Interviewer: What is the target, and where is its site?

Designer: It is a resolvase/invertase-type recombinase catalytic domain-containing protein from Desulfitobacteriaceae, possibly just one domain of it. The site spans helical stretches and adjoining loops.

Interviewer: The target sequence is: MGDEKRAWTYYRVANGDPELMEAQRNELLRHAKSLGYKVVGESYDTGSGRCMDREGIKEVSAAAASGQQMDAVLIKKVSCLGRDILPTLAYIAQLNRWGVEAVSIAEGTIRITAPNEAIDNIIDTIQM

The starting binder, a nanobody numbered sequentially along its chain, is: EVQLVESGGGLVQAGGSLRLSCVASGITFRHNRLAWYRQPPGNERDWVATIAGGITNYADSVKGRFTVSRDNAKNTLYLQMNSLEPEDTATYYCWDAINKIWGQGTLVTVSS

The predicted pose of the binder on its target:
């Protein structure tokens, strides 16, 4: 039996509009199905994407750190993870080196390679 | 090269406790994804616990009894095992997800 690919979905809507949140959630679920992912969980945030220290992101990190391999985090676009480019790319690089892809509807699969120390230093500096 | 060496295994009676250590040599990454696995005699290797950043996760069978932790100054991963049961008998391995290496294992035997 082949292994089914496992994905987490993450969404963020700045104003917390329930209809926008449900629409983004459904778009992610449709995208996951089209790519052959089993959705194993979801999380979300409301408000600005300026700080990576958010509850929905903490849930993504917990799922990525779990004992069962999570293959991807699905997002609508990179800016849903964060609006500051450097912290956001460092977070994606951290997921990548843990074996988790960032899969964006808008941008496709995102893979960032950087030296481990550079990733660590940015993560420490930004996740205050 | 990164190398992982487990220690602390041994024979213990049911209900007892042991603390396993896994000493890493080479480059240490404070945001690494480190894990403990175990292989019961004649069975496949099973996941036990993971620590990544400040996040810990446990298999249901050990939750509440085992605690994973890390001492960055000593470059050491720990597994505190309490309320041990005969079913916990296994060779325990540590795993480094970034470097994709295993330790050699340390045997834990829990007698009834």
């Amino acid at each position: 039996m082949g292994d089914e690919k496992r994905a987490w979905t993450y969404y963020r809507v700045a104003n917390g509009d329930p209809e926008l949140m449900e629409a983004q959630r459904n778009e992610l679920l449709r995208h996951a199905k089209s790519l052959g992912y089993k959705v194993v969980g979801e999380s979300y945030d409301t408000g600005s994407g300026r700080c990576m220290d958010r509850e929905g992101i903490k849930e993504v990190s917990a799922a990525a750190a779990s004992g069962q391999q999570m293959d991807a985090v699905l997002i609508k676009k990179v800016s849903c993870l964060g609006r500051d480019i450097l912290p956001t790319l460092a977070y994606i690089a951290q997921l990548n080196r843990w074996g988790v892809e960032a899969v964006s509807i808008a941008e496709g699969t995102i893979r960032i390679t950087a030296p481990n120390e550079a990733i660590d230093n940015i993560i420490d500096t930004i996740q205050m | 090269e990164v190398q992982l060496v487990e220690s602390g295994g041994g024979l213990v009676q049911a209900g007892g406790s042991l603390r396993l250590s896994c000493v890493a040599s080479g480059i240490t990454f404070r945001h690494n994804r480190l894990a403990w696995y175990r292989q019961p005699p004649g069975n496949e290797r099973d996941w036990v616990a993971t620590i990544a950043g400040g996040i810990t996760n446990y298999a249901d069978s050990v939750k509440g009894r085992f605690t994973v932790s890390r001492d960055n100054a000593k470059n050491t991963l720990y597994l505190q095992m309490n309320s041990l049961e005969p079913e916990d008998t296994a060779t325990y391995y540590c795993w480094d997800a970034i470097n994709k290496i295993w330790g050699q294992g340390t045997l834990v035997t829990v007698s009834s």

How should I read the outcomes?

Designer: Structures and outcomes are computed, not measured, so every verdict on binding is a prediction from a modelled interface. Each mutant is built from and compared with the reference, the best design so far. We begin with the starting nanobody, which has no reliable pose on the target.

Interviewer: Rank R33Y, in CDR1, against the reference. Which binds more strongly?

Designer: The reference is predicted to. An aromatic ring replaces a flexible positive side chain, but neither design docks convincingly, so contacts cannot explain the loss.

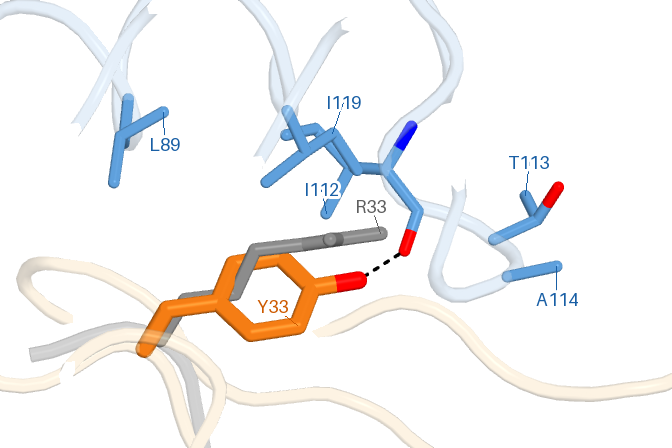
R33Y, with the old binder laid onto the new pose, shows the old side chain in gray, the new in orange and target L89, I112 and I119 in blue. Here and below, any dashes link polar atoms that lie close in one sampled model; the text goes by what most predictions agree on, which may be fewer bonds.

Interviewer: Can A52Y, in CDR2, out-bind the reference?

Designer: No, it is predicted to fall short. Tyrosine adds considerable bulk, and the pose remains uncertain.

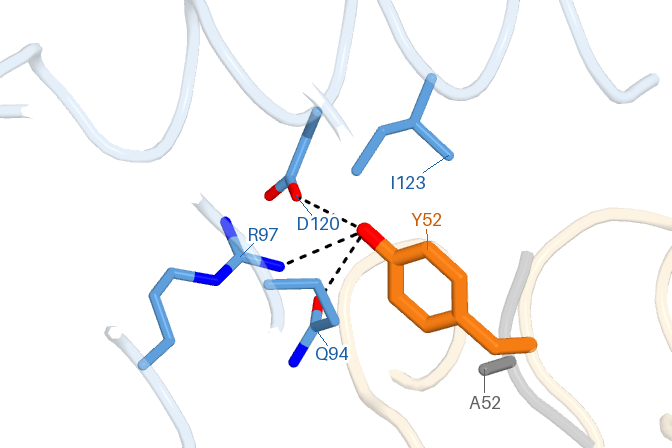
A52Y is shown with target Q94, R97, D120 and I123, the old binder laid onto the new pose.

Interviewer: Does I55M, also in CDR2, damage the interface?

Designer: Yes, predicted binding suffers. Methionine is still hydrophobic, though unbranched and more flexible. There are no dependable contacts to compare.

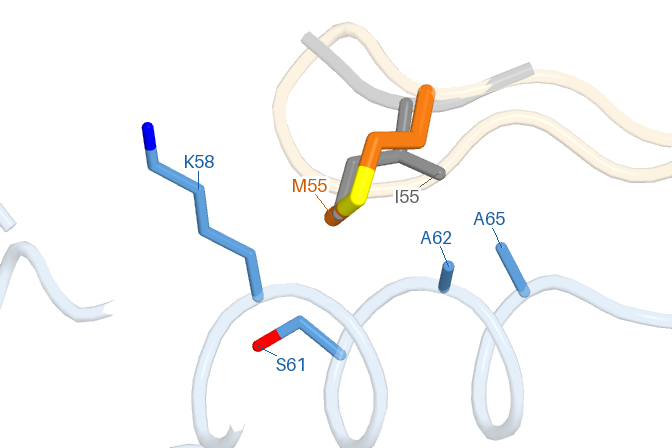
I55M is shown with target K58, S61, A62 and A65.

Interviewer: Which ranks higher, R33F or the reference?

Designer: The reference has the stronger computed binding. Like tyrosine, phenylalanine removes the charge and leaves the placement unresolved.

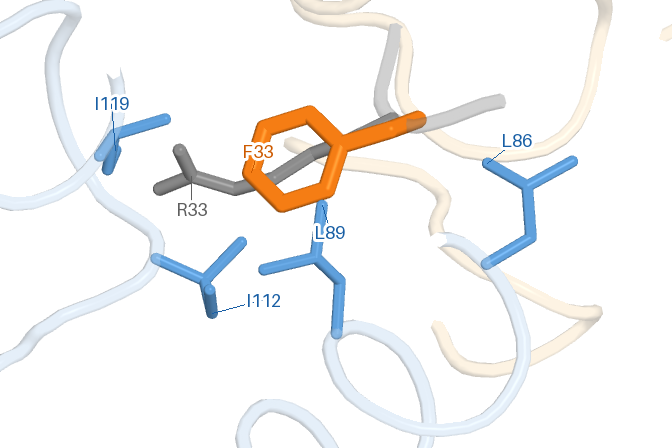
R33F is shown with target L86, L89, I112 and I119, the old binder laid onto the new pose.

Interviewer: Can T50P, in CDR2, beat the reference?

Designer: No, it is expected to bind more weakly. Proline restricts the backbone and removes a hydrogen-bond donor, but without a trustworthy pose that is only a possible cause.

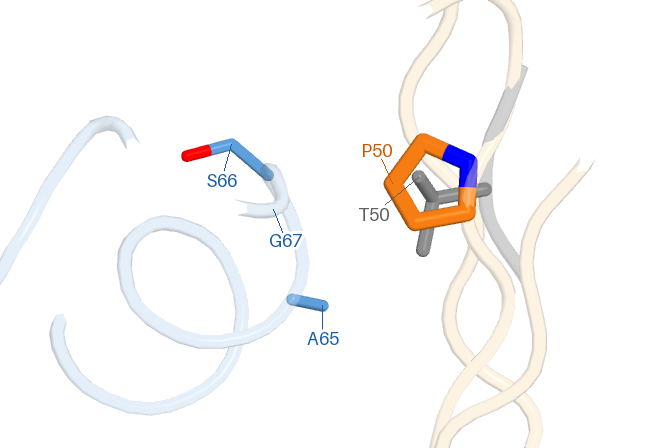
T50P is shown with target A65, S66 and G67.

Interviewer: Does R33I harm binding?

Designer: Yes, the prediction worsens, again with no settled pose. Branched and aromatic replacements both lose, hinting that arginine's charge or reach matters.

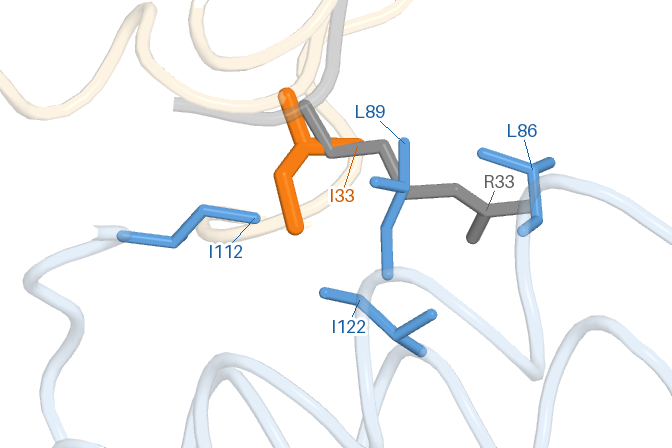
R33I is shown with target L86, L89, I112 and I122, the old binder laid onto the new pose.

Interviewer: How does H31R, in CDR1, rank against the reference?

Designer: Its predicted binding is weaker. A long, positive side chain replaces a compact ring, and the docking is too uncertain to say why that hurts.

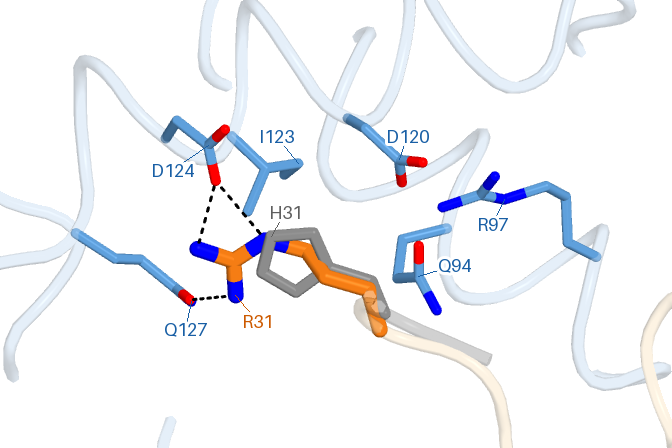
H31R is shown with target Q94, R97, D120 and D124.

Interviewer: Can A52I outdo the reference?

Designer: No, it falls short in the prediction. Neither design is placed reliably, though this is another enlargement of A52 that costs something.

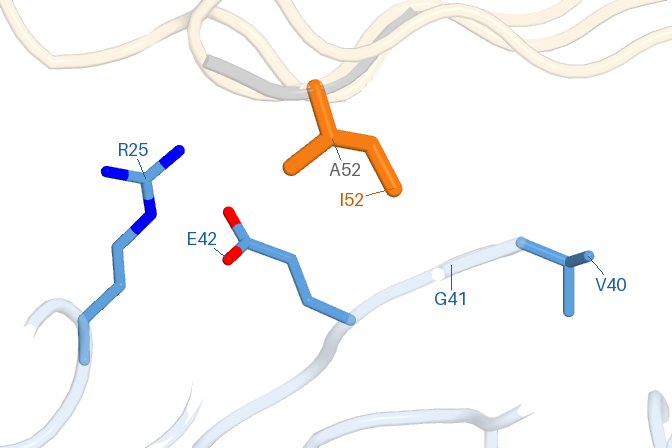
A52I is shown with target R25, V40, G41 and E42, the old binder laid onto the new pose.

Interviewer: Does I98Y, in CDR3, damage the interface?

Designer: No, predicted binding improves greatly, and a well-defined pose emerges. The binder's Y98 rests against target N96 and R97 and hydrogen-bonds to target N116. Tyrosine offers a broad ring and a polar tip, both absent from isoleucine, which probably helps anchor the nanobody. This mutant becomes the reference.

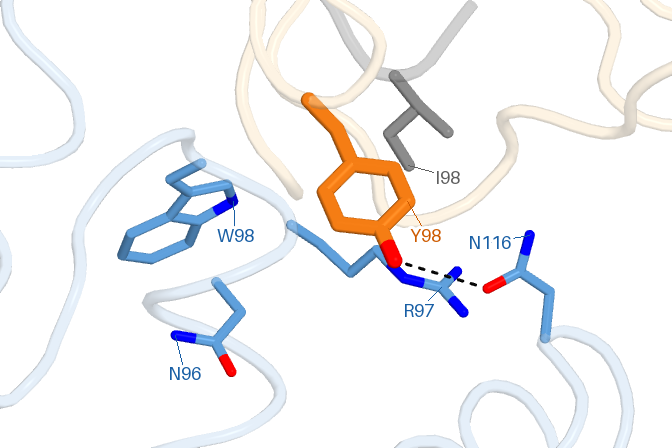
I98Y is shown with target N96, R97, W98 and N116.

Interviewer: Rank Y98Q against that reference.

Designer: The reference is predicted to bind far more strongly. With glutamine the pose becomes uncertain again, and the contacts with target N96, R97 and N116 can no longer be counted on. Glutamine can hydrogen-bond, so polarity alone seems insufficient without the ring's shape and reach.

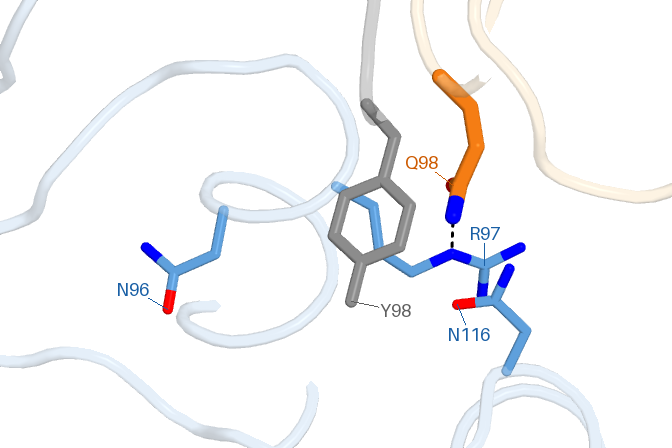
Y98Q is shown with target N96, R97 and N116.

Interviewer: Can I55L out-bind the reference?

Designer: No, the prediction is a tie. Both isomers lie against target A65, whose methyl group suits a hydrophobic neighbor. An added contact between binder W95 and target M1 brings no clear benefit, and I55 stays.

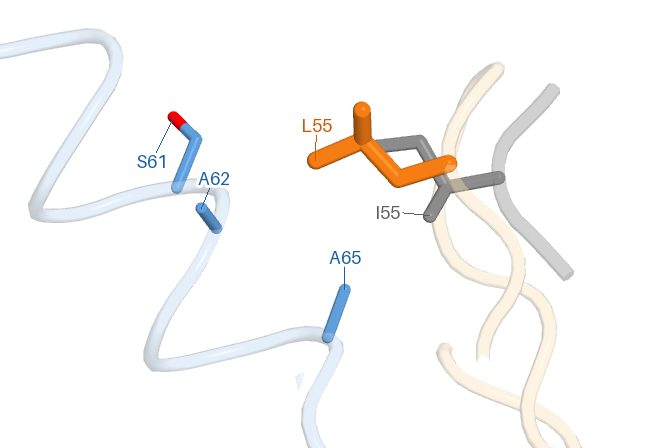
I55L is shown with target S61, A62 and A65.

Interviewer: Does A97L, in CDR3, hurt the interface?

Designer: No, binding is expected to hold. Both side chains only graze target W98 and G99. Binder N32 gains a hydrogen bond to target R97, while binder H31, W47 and Y98 lose packing against target R97, G67 and N96, respectively. These shifts may cancel, and A97 stays.

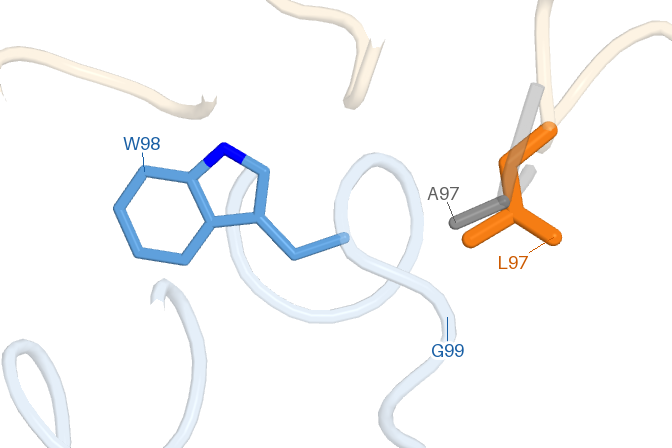
A97L is shown with target W98 and G99.

Interviewer: With Y98 now present, how does R33I rank against the reference?

Designer: Far lower in predicted binding. The binder's R33 hydrogen-bonds to the backbone of target A64 and S66, leans on target W98, and pairs backbone to backbone with target R97. With isoleucine, the pose is no longer credible. Its short hydrocarbon side chain cannot donate hydrogen bonds, a likely reason for the loss.

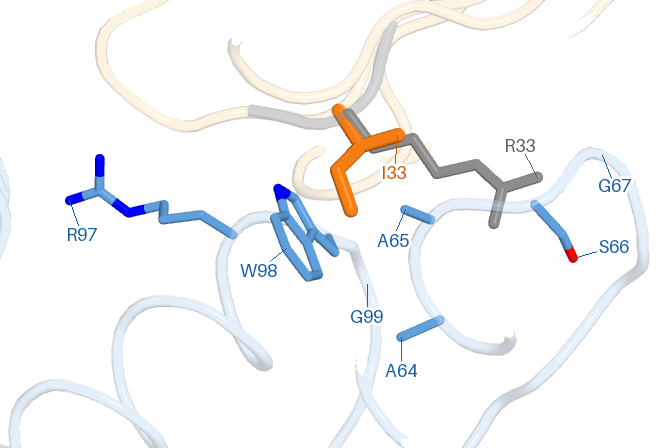
R33I is shown with target A64, S66, R97 and W98, the mutant laid onto the earlier design's pose.

Interviewer: Can G53D, in CDR2, surpass the reference?

Designer: Yes, it is predicted to bind better. Glycine only brushes target W98, whereas aspartate hydrogen-bonds to target Q94 and W98 and sits against W98 and Q127. Its carboxylate plausibly suits the hydrogen-bond donors there. Binder R30 also gains a salt bridge to target D120, and binder N32 a hydrogen bond to target R97. The reference now carries Y98 and D53.

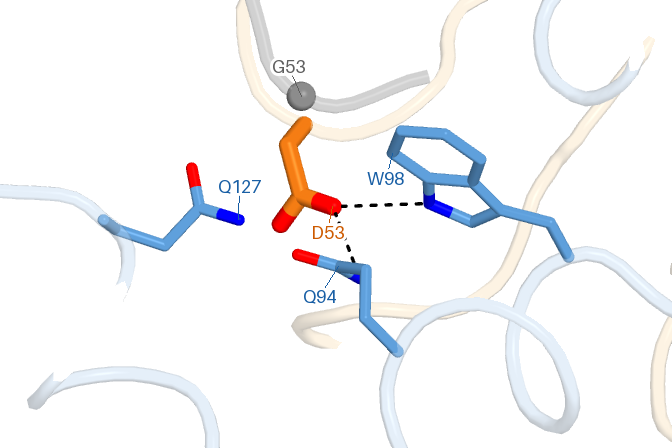
G53D is shown with target Q94, W98 and Q127.

Interviewer: Does A52K damage the interface?

Designer: Yes, predicted binding suffers badly. Alanine nestles against target A65 and W98, while the lysine mutant has no dependable pose. Together with the tyrosine and isoleucine results, this suggests there is room only for a small residue.

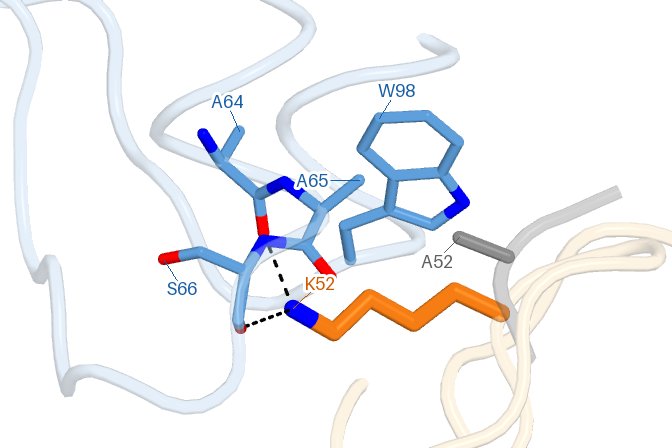
A52K is shown with target A64, A65, S66 and W98.

Interviewer: Which binds more strongly, R30K in CDR1 or the reference?

Designer: Neither; they are predicted to be equivalent. Arginine forms salt bridges with target D120 and D124, lies against D120 and hydrogen-bonds to N121. Lysine keeps just the D124 bridge, and binder D53 loses its contact with target Q127. A positive charge near D124 may be enough. R30 stays.

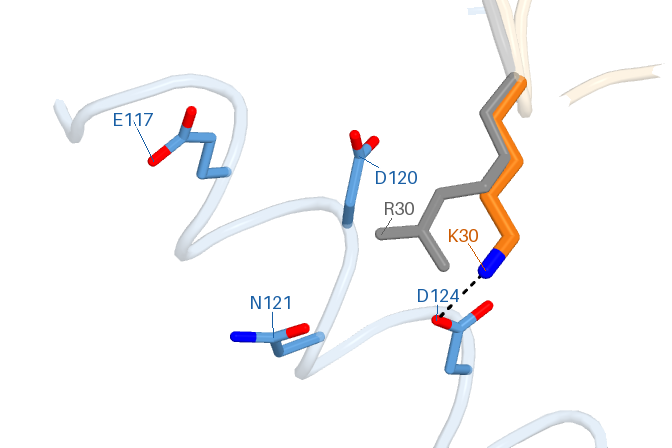
R30K is shown with target E117, D120, N121 and D124.

Interviewer: Can H31N out-bind the reference?

Designer: No, it is predicted to fall far short. Histidine fits against target R97, D120 and I123 and hydrogen-bonds to D124. Asparagine keeps the R97 contact and the D124 bond and adds hydrogen bonds to D120 and, through backbone, Q94, but loses the packing against D120 and I123.

Elsewhere, binder R30 gains a backbone hydrogen bond to target R97 but loses its D120 salt bridge, binder W102 meets target M1, and binder D53 loses its hydrogen bond to target W98. The new polar contacts apparently cannot replace the ring's fit.

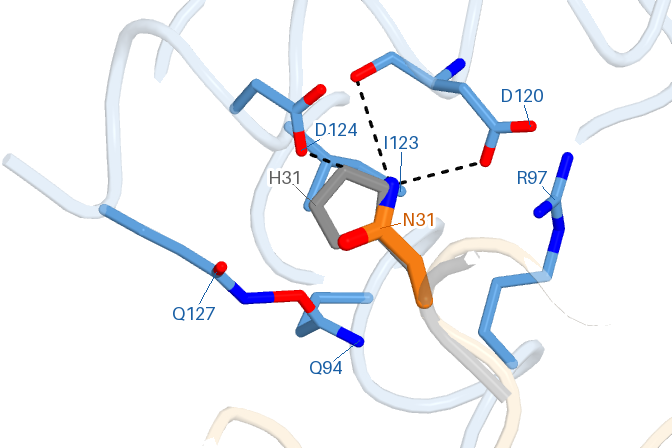
H31N is shown with target Q94, R97, D120, I123 and D124.

Interviewer: Does H31Y weaken the interface?

Designer: Yes, predicted binding drops, though less than with asparagine. Tyrosine keeps histidine's contacts, adds packing against target Q94 and D124, and makes a backbone hydrogen bond to Q94. Binder T28 gains a hydrogen bond to target D120, but binder R30 loses hold of D120, and the bond from binder D53 to target W98 disappears again. A ring may help here, with the larger one unsettling its neighbors.

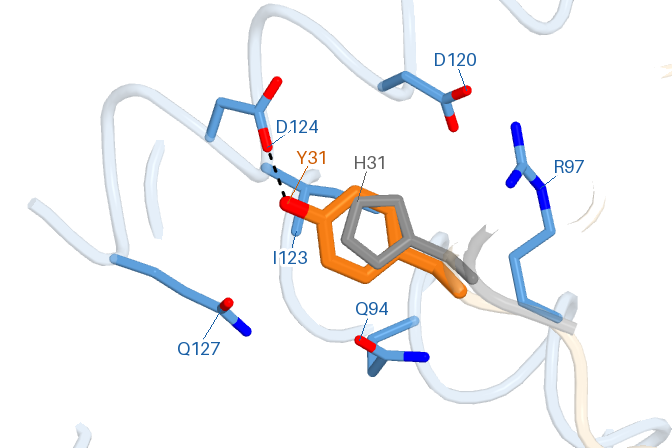
H31Y is shown with target Q94, R97, D120, I123 and D124.

Interviewer: Rank R33K against the reference.

Designer: The mutant is predicted to be stronger, and it becomes the reference. Lysine preserves the hydrogen bonds to the backbone of target A64 and S66, the packing against A65 and W98, and the backbone pairing with R97. It gives up arginine's bond to the W98 backbone, so the contacts do not explain the gain. Its smaller charged tip may simply fit better.

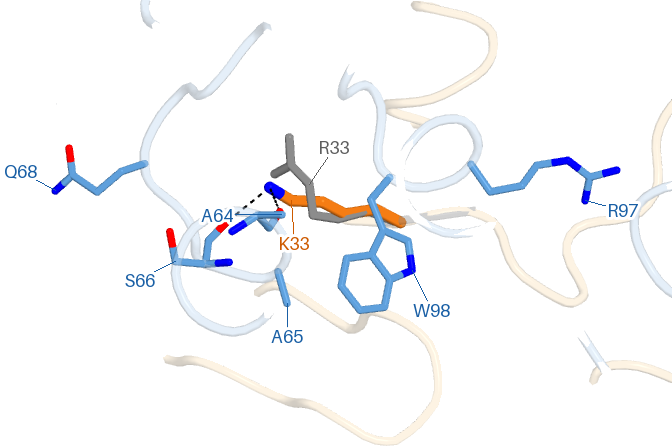
R33K is shown with target A64, A65, S66, R97 and W98.

Interviewer: Which design is best overall?

Designer: The one combining I98Y, G53D and R33K. It has a confident modelled interface and is predicted to bind far better than the start.

Its sequence is: EVQLVESGGGLVQAGGSLRLSCVASGITFRHNKLAWYRQPPGNERDWVATIADGITNYADSVKGRFTVSRDNAKNTLYLQMNSLEPEDTATYYCWDAYNKIWGQGTLVTVSS

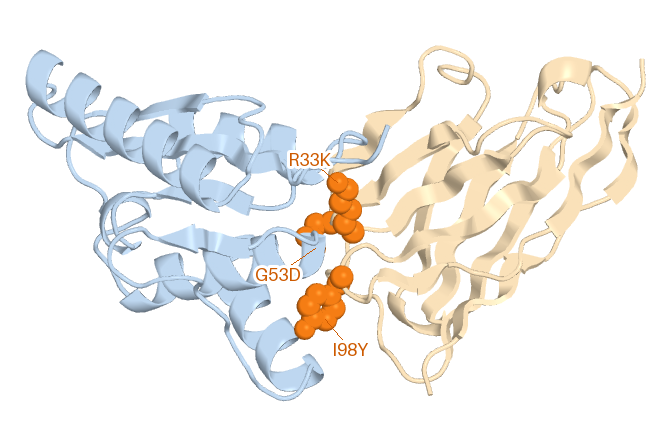
The final complex shows the target in pale blue, the binder in pale orange and the side chains that differ from the start as orange spheres.

Interviewer: What does this target want from a binder?

Designer: The predictions favor tyrosine at binder position 98, against target N96 and R97, and a long, positive donor at 33, preferably lysine, reaching the backbone of target A64 and S66. They favor aspartate at 53, hydrogen-bonded to target W98, and alanine at 52, against target A65 and W98. At the acidic patch around target D120 and D124, they prefer histidine at 31 and accept arginine or lysine at 30.

Binder N32 adds a hydrogen bond to target R97, N57 bonds to the backbone of target A65, and framework W47 rests on target G67. Leucine is tolerated at 55 and 97.

The predictions argue against bulk at 52, hydrophobic or aromatic residues at 33, replacing H31 or losing the ring at 98. Proline at 50 and methionine at 55 also fare worse, though only in designs whose poses are uncertain.